The target is a protein annotated as an integron, from Aurantiacibacter gangjinensis; the sequence may represent just one domain of it.

Target sequence: MLVAPGVAAHDPADAQPVMIGLDGPNLDACGGYGEVDPLDPDGDNFLAVRAAPTTRSSIMDRIHTGQGLLFCDVDGDWVGVVYRGEGQDDWDCGTNINLPEPREYHGPCRHGWVHGDYVTLLIG

Starting binder, a 68-residue minibinder: DIEEMIEYIERAIDKMFEFIYYYQKGMKTIARLMQKKFERAAAKLSGINPEIAEALKSLFDRVKRLLQ

The target's site combines strand residues, including G31, F71, V74, V79, V119 and L121, with loops that carry D23, G116, D117 and L122 to G124. All structures and outcomes here are computed, and none is measured by experiment. Each design is compared with the parent, the best binder up to that point, and every mutation is in the binder.

## Design 1

M34, in helix 2, rests against target L121. Does the M34->P variant show enhanced predicted affinity over the parent?

Result: Yes, enhanced, and it becomes the parent. P34 makes no lasting target contact, but binder Y21 now meets target I123, Y22 hydrogen-bonds to the target's L122 backbone, and T29 reaches target L22. Proline often distorts helices, so it may help here by reseating the binder.

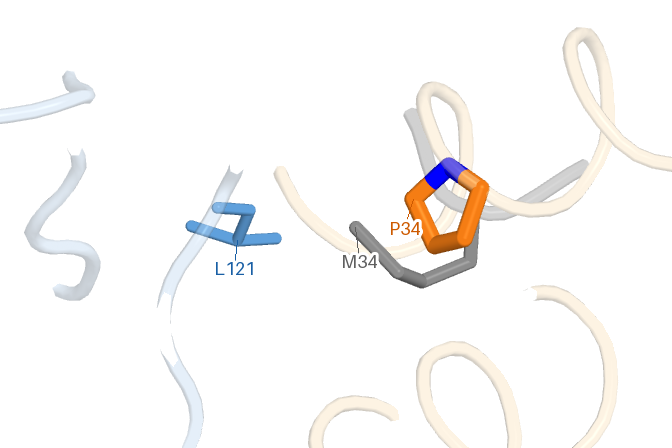
M34->P beside target L121, with the old side chain gray, the new one orange and target residues blue. Here and below, any dashes link polar atoms that lie close in one sampled model; some don't hold up in repeat predictions, and the text doesn't count them.

## Design 2

Y22, in helix 1, lies against target L121 and hydrogen-bonds to the L122 backbone. R32, in helix 2, grazes target V74. Is the predicted binding of Y22->R/R32->G weaker than the parent's, or stronger?

Result: Much weaker, most likely, with no reliable binding pose. The parent stays. Arginine brings charge to a nonpolar patch and glycine can loosen a helix, so either could be responsible.

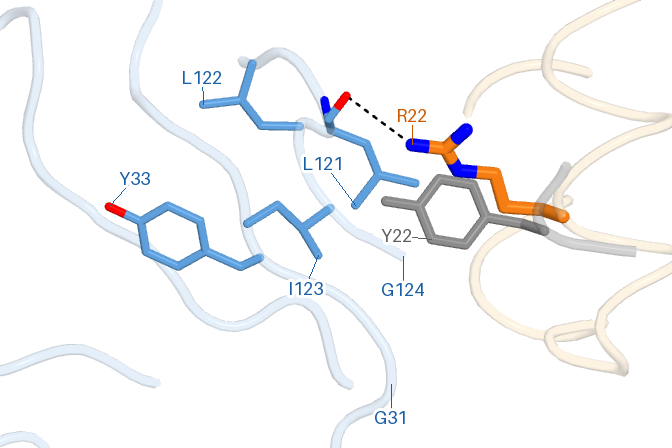
Y22->R near target G31, L121, L122 and I123.

## Design 3

In helix 1, E7 makes no lasting target contact and E18 only brushes target I123. Is E7->M/E18->S expected to increase affinity?

Result: Yes, an increase is expected, and both mutations are kept. S18 settles against target I123 and binder P34 now meets target L121, while M7 stays out of contact. Removing a charge beside I123 may help, though neither mutation is tested alone.

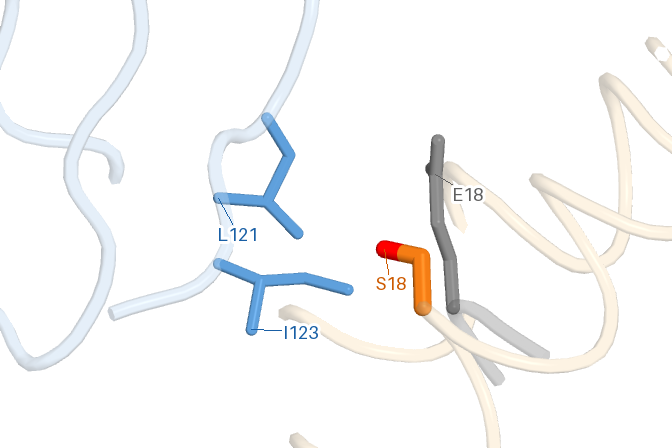
E18->S near target L121 and I123.

## Design 4

M27, in the loop after helix 1, sits against target G31. In helix 2, K37 hydrogen-bonds to the backbone of target G116 and V119, and K44 has no lasting target contact. Is predicted binding enhanced by M27->N/K37->W/K44->A?

Result: No, greatly diminished, and the parent stands. No dependable pose emerges. Tryptophan cannot reproduce lysine's hydrogen bonds, but with three mutations at once the cause cannot be assigned.

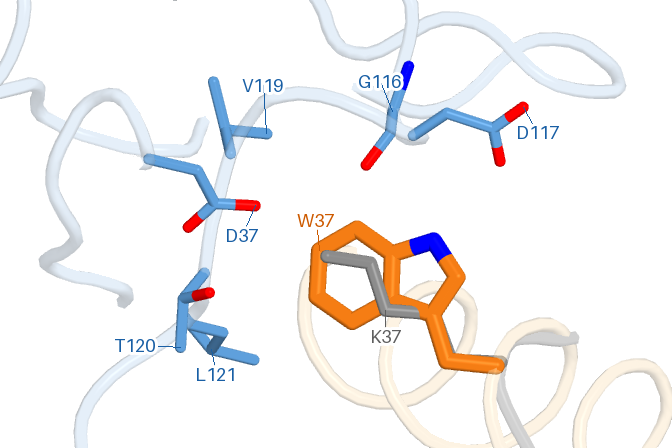
K37->W near target G116, D117, V119 and L121.

## Design 5

D14 and M16, in helix 1, make no lasting target contact. Y22 lies against target L121 and L122 and hydrogen-bonds to the L122 backbone. Is D14->E/M16->L/Y22->F likely to strengthen predicted binding?

Result: Yes, likely, and all three carry forward. F22 lacks the hydrogen bond but contacts target L121 and I123, a nonpolar pair that should suit a phenyl ring. Binder I30 and K36 lose touch with target C72 and G76, respectively. E14 and L16 remain off the interface, though they could contribute indirectly.

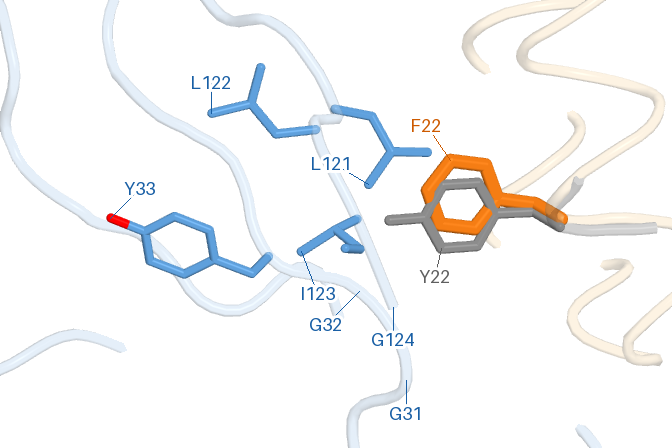
Y22->F near target G31, L121, L122 and I123.

## Design 6

R40, in helix 2, forms salt bridges with target D77 and D117. Is R40->P expected to be harmful to binding?

Result: Yes, likely very harmful, so the parent is kept. The complex cannot be modelled with confidence. Proline removes the charge that pairs with the aspartates and probably disturbs the helix too.

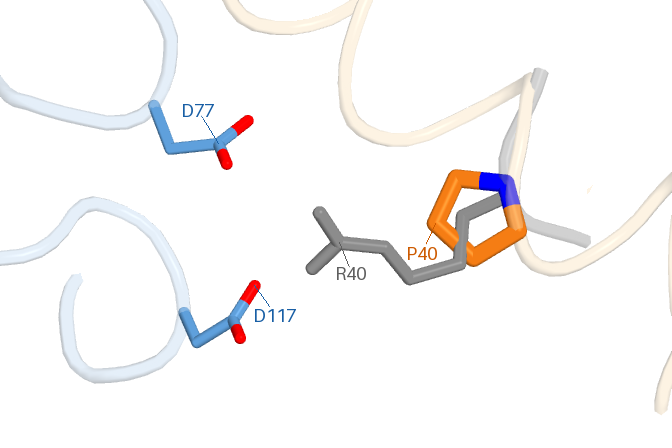
R40->P near target D77 and D117.

## Design 7

The binder's loop residue M27 rests against target G31. Does the M27->N variant show enhanced predicted affinity over the parent?

Result: No, sharply diminished, with no trustworthy pose. The parent stays. With the rest of this parent unchanged, a short polar side chain seems unable to replace methionine's nonpolar contact.

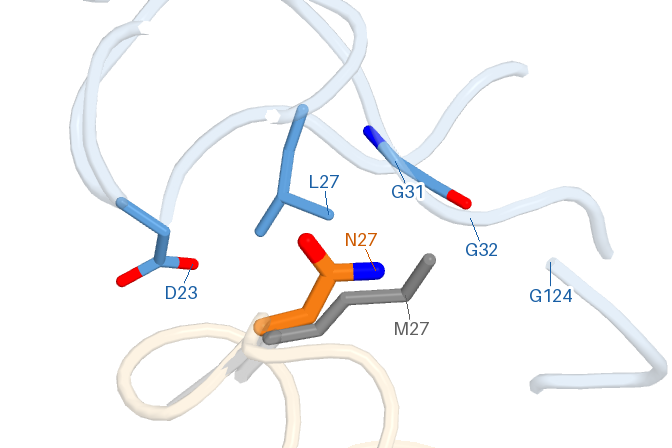
M27->N near target D23, L27, G31 and G124.

## Design 8

M27 contacts target G31, and K37 hydrogen-bonds to the backbone of target G116 and V119. Is M27->N/K37->W predicted to bind more weakly than the parent, or more strongly?

Result: More strongly, most likely, and this becomes the parent. N27 keeps the G31 contact, while W37 lies against target G116 and L121. Binder I30 regains target C72, and L33 trades target G116 for V74.

Only W37 separates this from design 7, so it accounts for the recovery, plausibly by burying enough nonpolar surface to support N27. Design 4 also had this pair, but it included K44->A and lacked the design 5 mutations. The contacts do not reveal which difference matters.

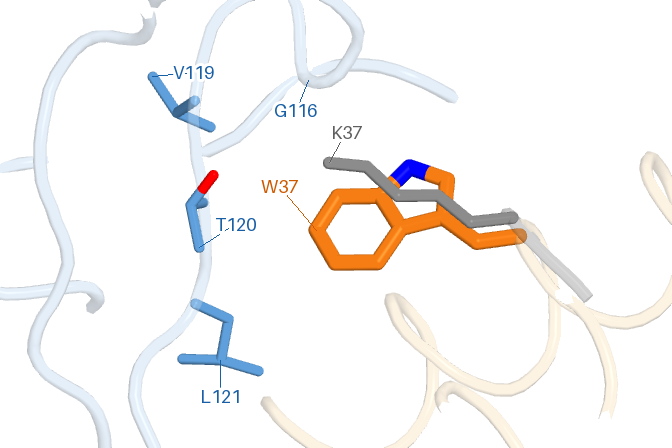
K37->W near target G116, V119, T120 and L121.

## Design 9

In helix 2, K28 hydrogen-bonds through its backbone to target D23, and P34 contacts target L121. Is K28->A/P34->S expected to increase affinity?

Result: No; a large decrease is expected, and the parent remains. No convincing pose is found. Alanine could still make the backbone bond, so the loss may reflect lysine's charge near D23, proline's shape, or both.

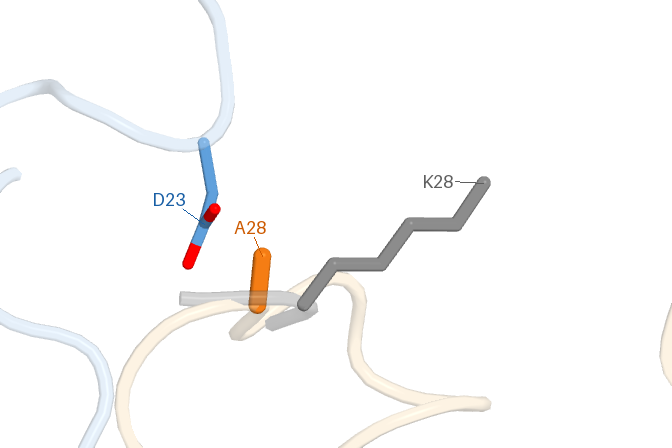
K28->A beside target D23.

## Design 10

Binder F22 rests on target L121. Is predicted binding enhanced by F22->A?

Result: No, severely diminished, leaving the parent in place. The binder has no reliable pose. A methyl group probably cannot fill the space that tyrosine or phenylalanine occupies against L121.

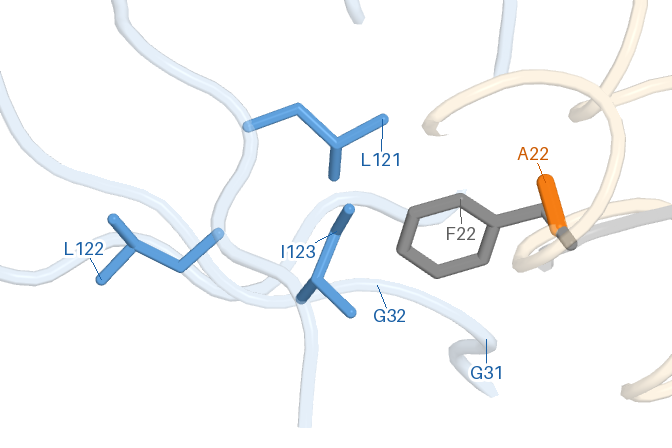
F22->A near target G31, L121, L122 and I123.

## Design 11

In helix 1, F17 grazes target I123, while Y21 lies against it and hydrogen-bonds to the target's G124 backbone. Is F17->Y/Y21->H likely to strengthen predicted binding?

Result: No, probably neutral, and the parent is retained. Both new rings contact I123, but the hydrogen bond is gone. Ring contact may matter more than that bond, or Y17 may offset its loss.

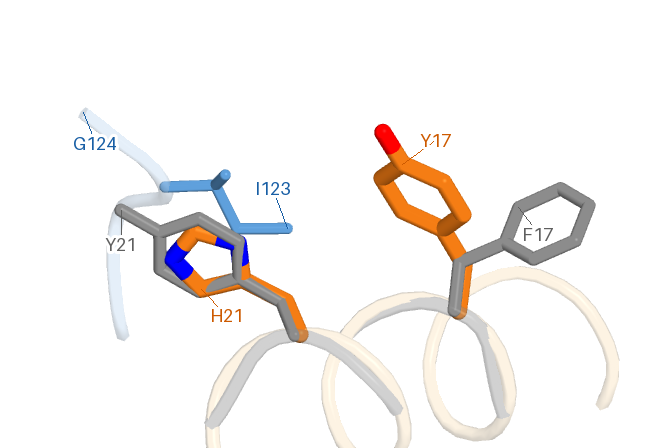
F17->Y/Y21->H near target I123 and G124.

## Design 12

Again, F17 brushes target I123, and Y21 contacts I123 and bonds to the G124 backbone. Is F17->L/Y21->G expected to be harmful to binding?

Result: Yes, likely very harmful, and neither mutation is kept. The binder adopts a different pose, with L17 out of steady contact and G21 just reaching target D77. Alongside design 11, this suggests that helix 1 needs ring contact with I123, although glycine may also destabilize the helix.

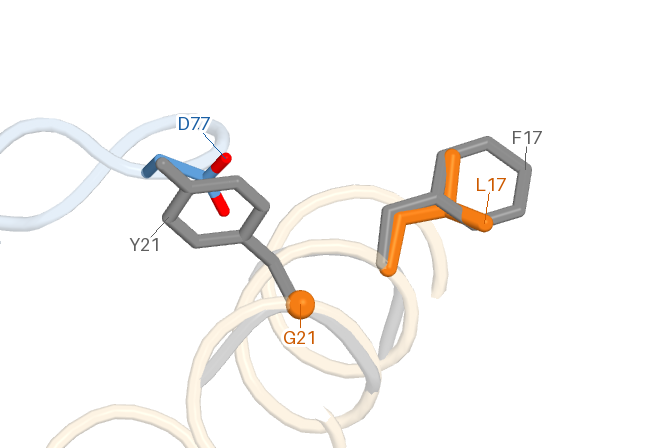
F17->L/Y21->G with target D77.

## Design 13

Binder R32 lies against target V74 and hydrogen-bonds to its backbone. Does the R32->K variant show enhanced predicted affinity over the parent?

Result: No, comparable, so the parent stays. K32 only skims V74, without the hydrogen bond. That bond appears dispensable, at least when a long, positive side chain remains.

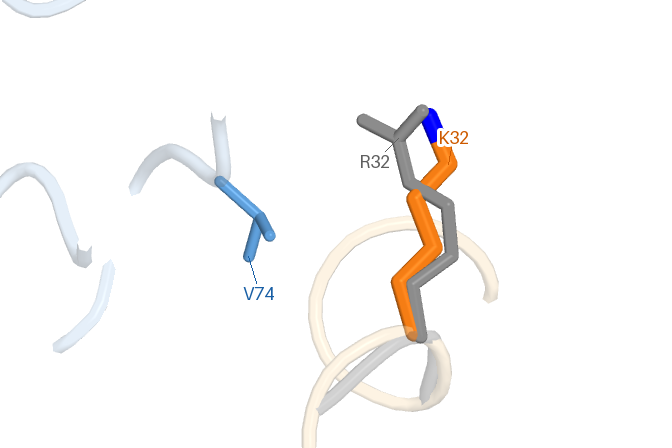
R32->K beside target V74.

## Design 14

Binder N27 contacts target G31, and R40 forms a salt bridge with target D117. Is the predicted binding of N27->D/R40->K weaker than the parent's, or stronger?

Result: Far weaker, most likely, with no credible pose. The parent is unchanged. Aspartate at 27 could be repelled by target D23, or lysine could lack arginine's reach and geometry; the two effects cannot be separated.

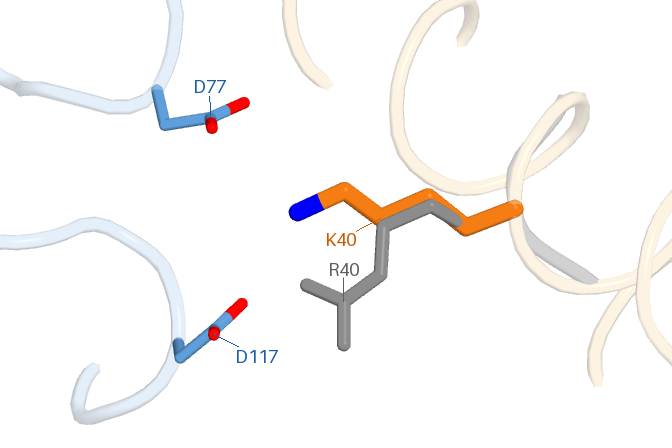
R40->K near target D77 and D117.

## Design 15

S18 lightly touches target L121 and I123, and the K28 backbone bonds to target D23. L33, in helix 2, nestles among target F71, V74 and V79. Is S18->V/K28->N/L33->Y expected to increase affinity?

Result: No; a steep decrease is expected, and the parent holds. The pose cannot be predicted reliably. Tyrosine may be too large and polar for leucine's niche, but the other mutations could share the blame.

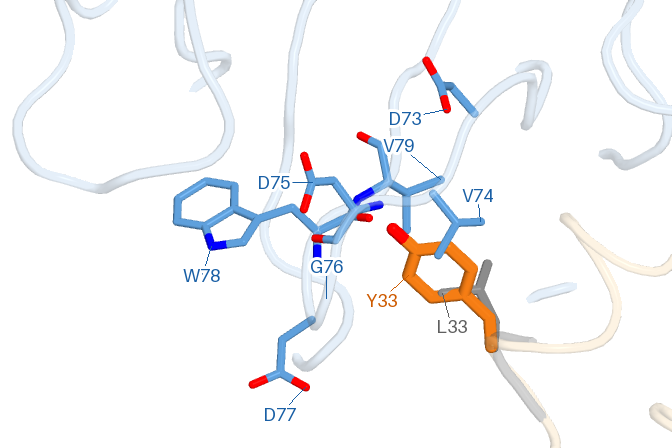
L33->Y near target D73, V74, G76 and V79.

## Design 16

S18 skims target L121 and I123, the binder's loop residue G26 skims target D23 and L27, and R32 contacts and hydrogen-bonds to target V74. Is predicted binding enhanced by S18->N/G26->N/R32->V?

Result: No, greatly diminished, and the mutations are dropped. No well-defined pose appears. Asparagine could crowd either position, and valine is short, uncharged and poorly suited to helices, so the cause is uncertain.

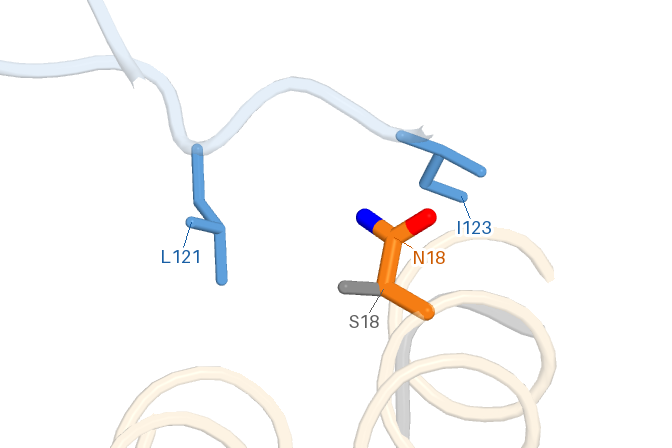
S18->N near target L121 and I123.

## The final binder

Design 8 is the best overall. It is predicted to bind far better than the start, with a confidently modelled interface, and carries E7->M/D14->E/M16->L/E18->S/Y22->F/M27->N/M34->P/K37->W.

Final sequence: DIEEMIMYIERAIEKLFSFIYFYQKGNKTIARLPQKWFERAAAKLSGINPEIAEALKSLFDRVKRLLQ

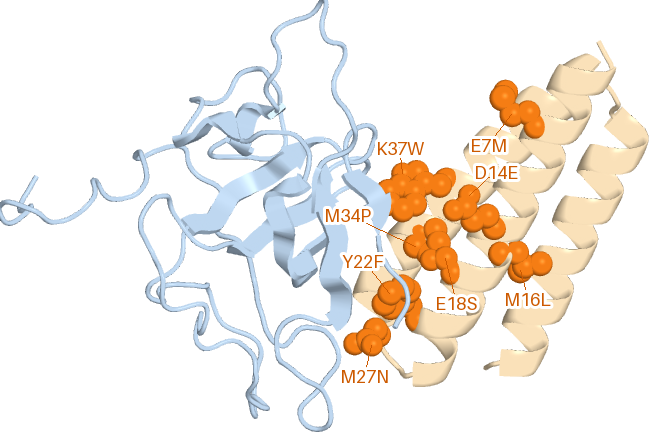
The final complex, with the target pale blue, the binder pale orange and side chains that differ from the start as orange spheres.

## What the target wants

The predictions favor nonpolar cover for target L121 and I123. On the binder, that means an aromatic ring at 22, rings at 17 and 21, proline at 34, and tryptophan at 37 when 27 is asparagine. The modelled interface also places binder I30 against target G31, F71, C72 and L121, and L33 among target F71, V74 and V79.

Polar contacts border this core. The binder's K28 backbone and T29 hydrogen-bond to target D23, R40 pairs with target D117, and either arginine or lysine serves at 32 beside target V74.

The clearest things to avoid are alanine at 22, proline at 40, and asparagine at 27 without W37. Arginine at 22, glycine at 21, glycine or valine at 32, tyrosine at 33, aspartate at 27, lysine at 40, and replacing K28 or P34 also warrant caution, though their poor predictions all come from combined mutations.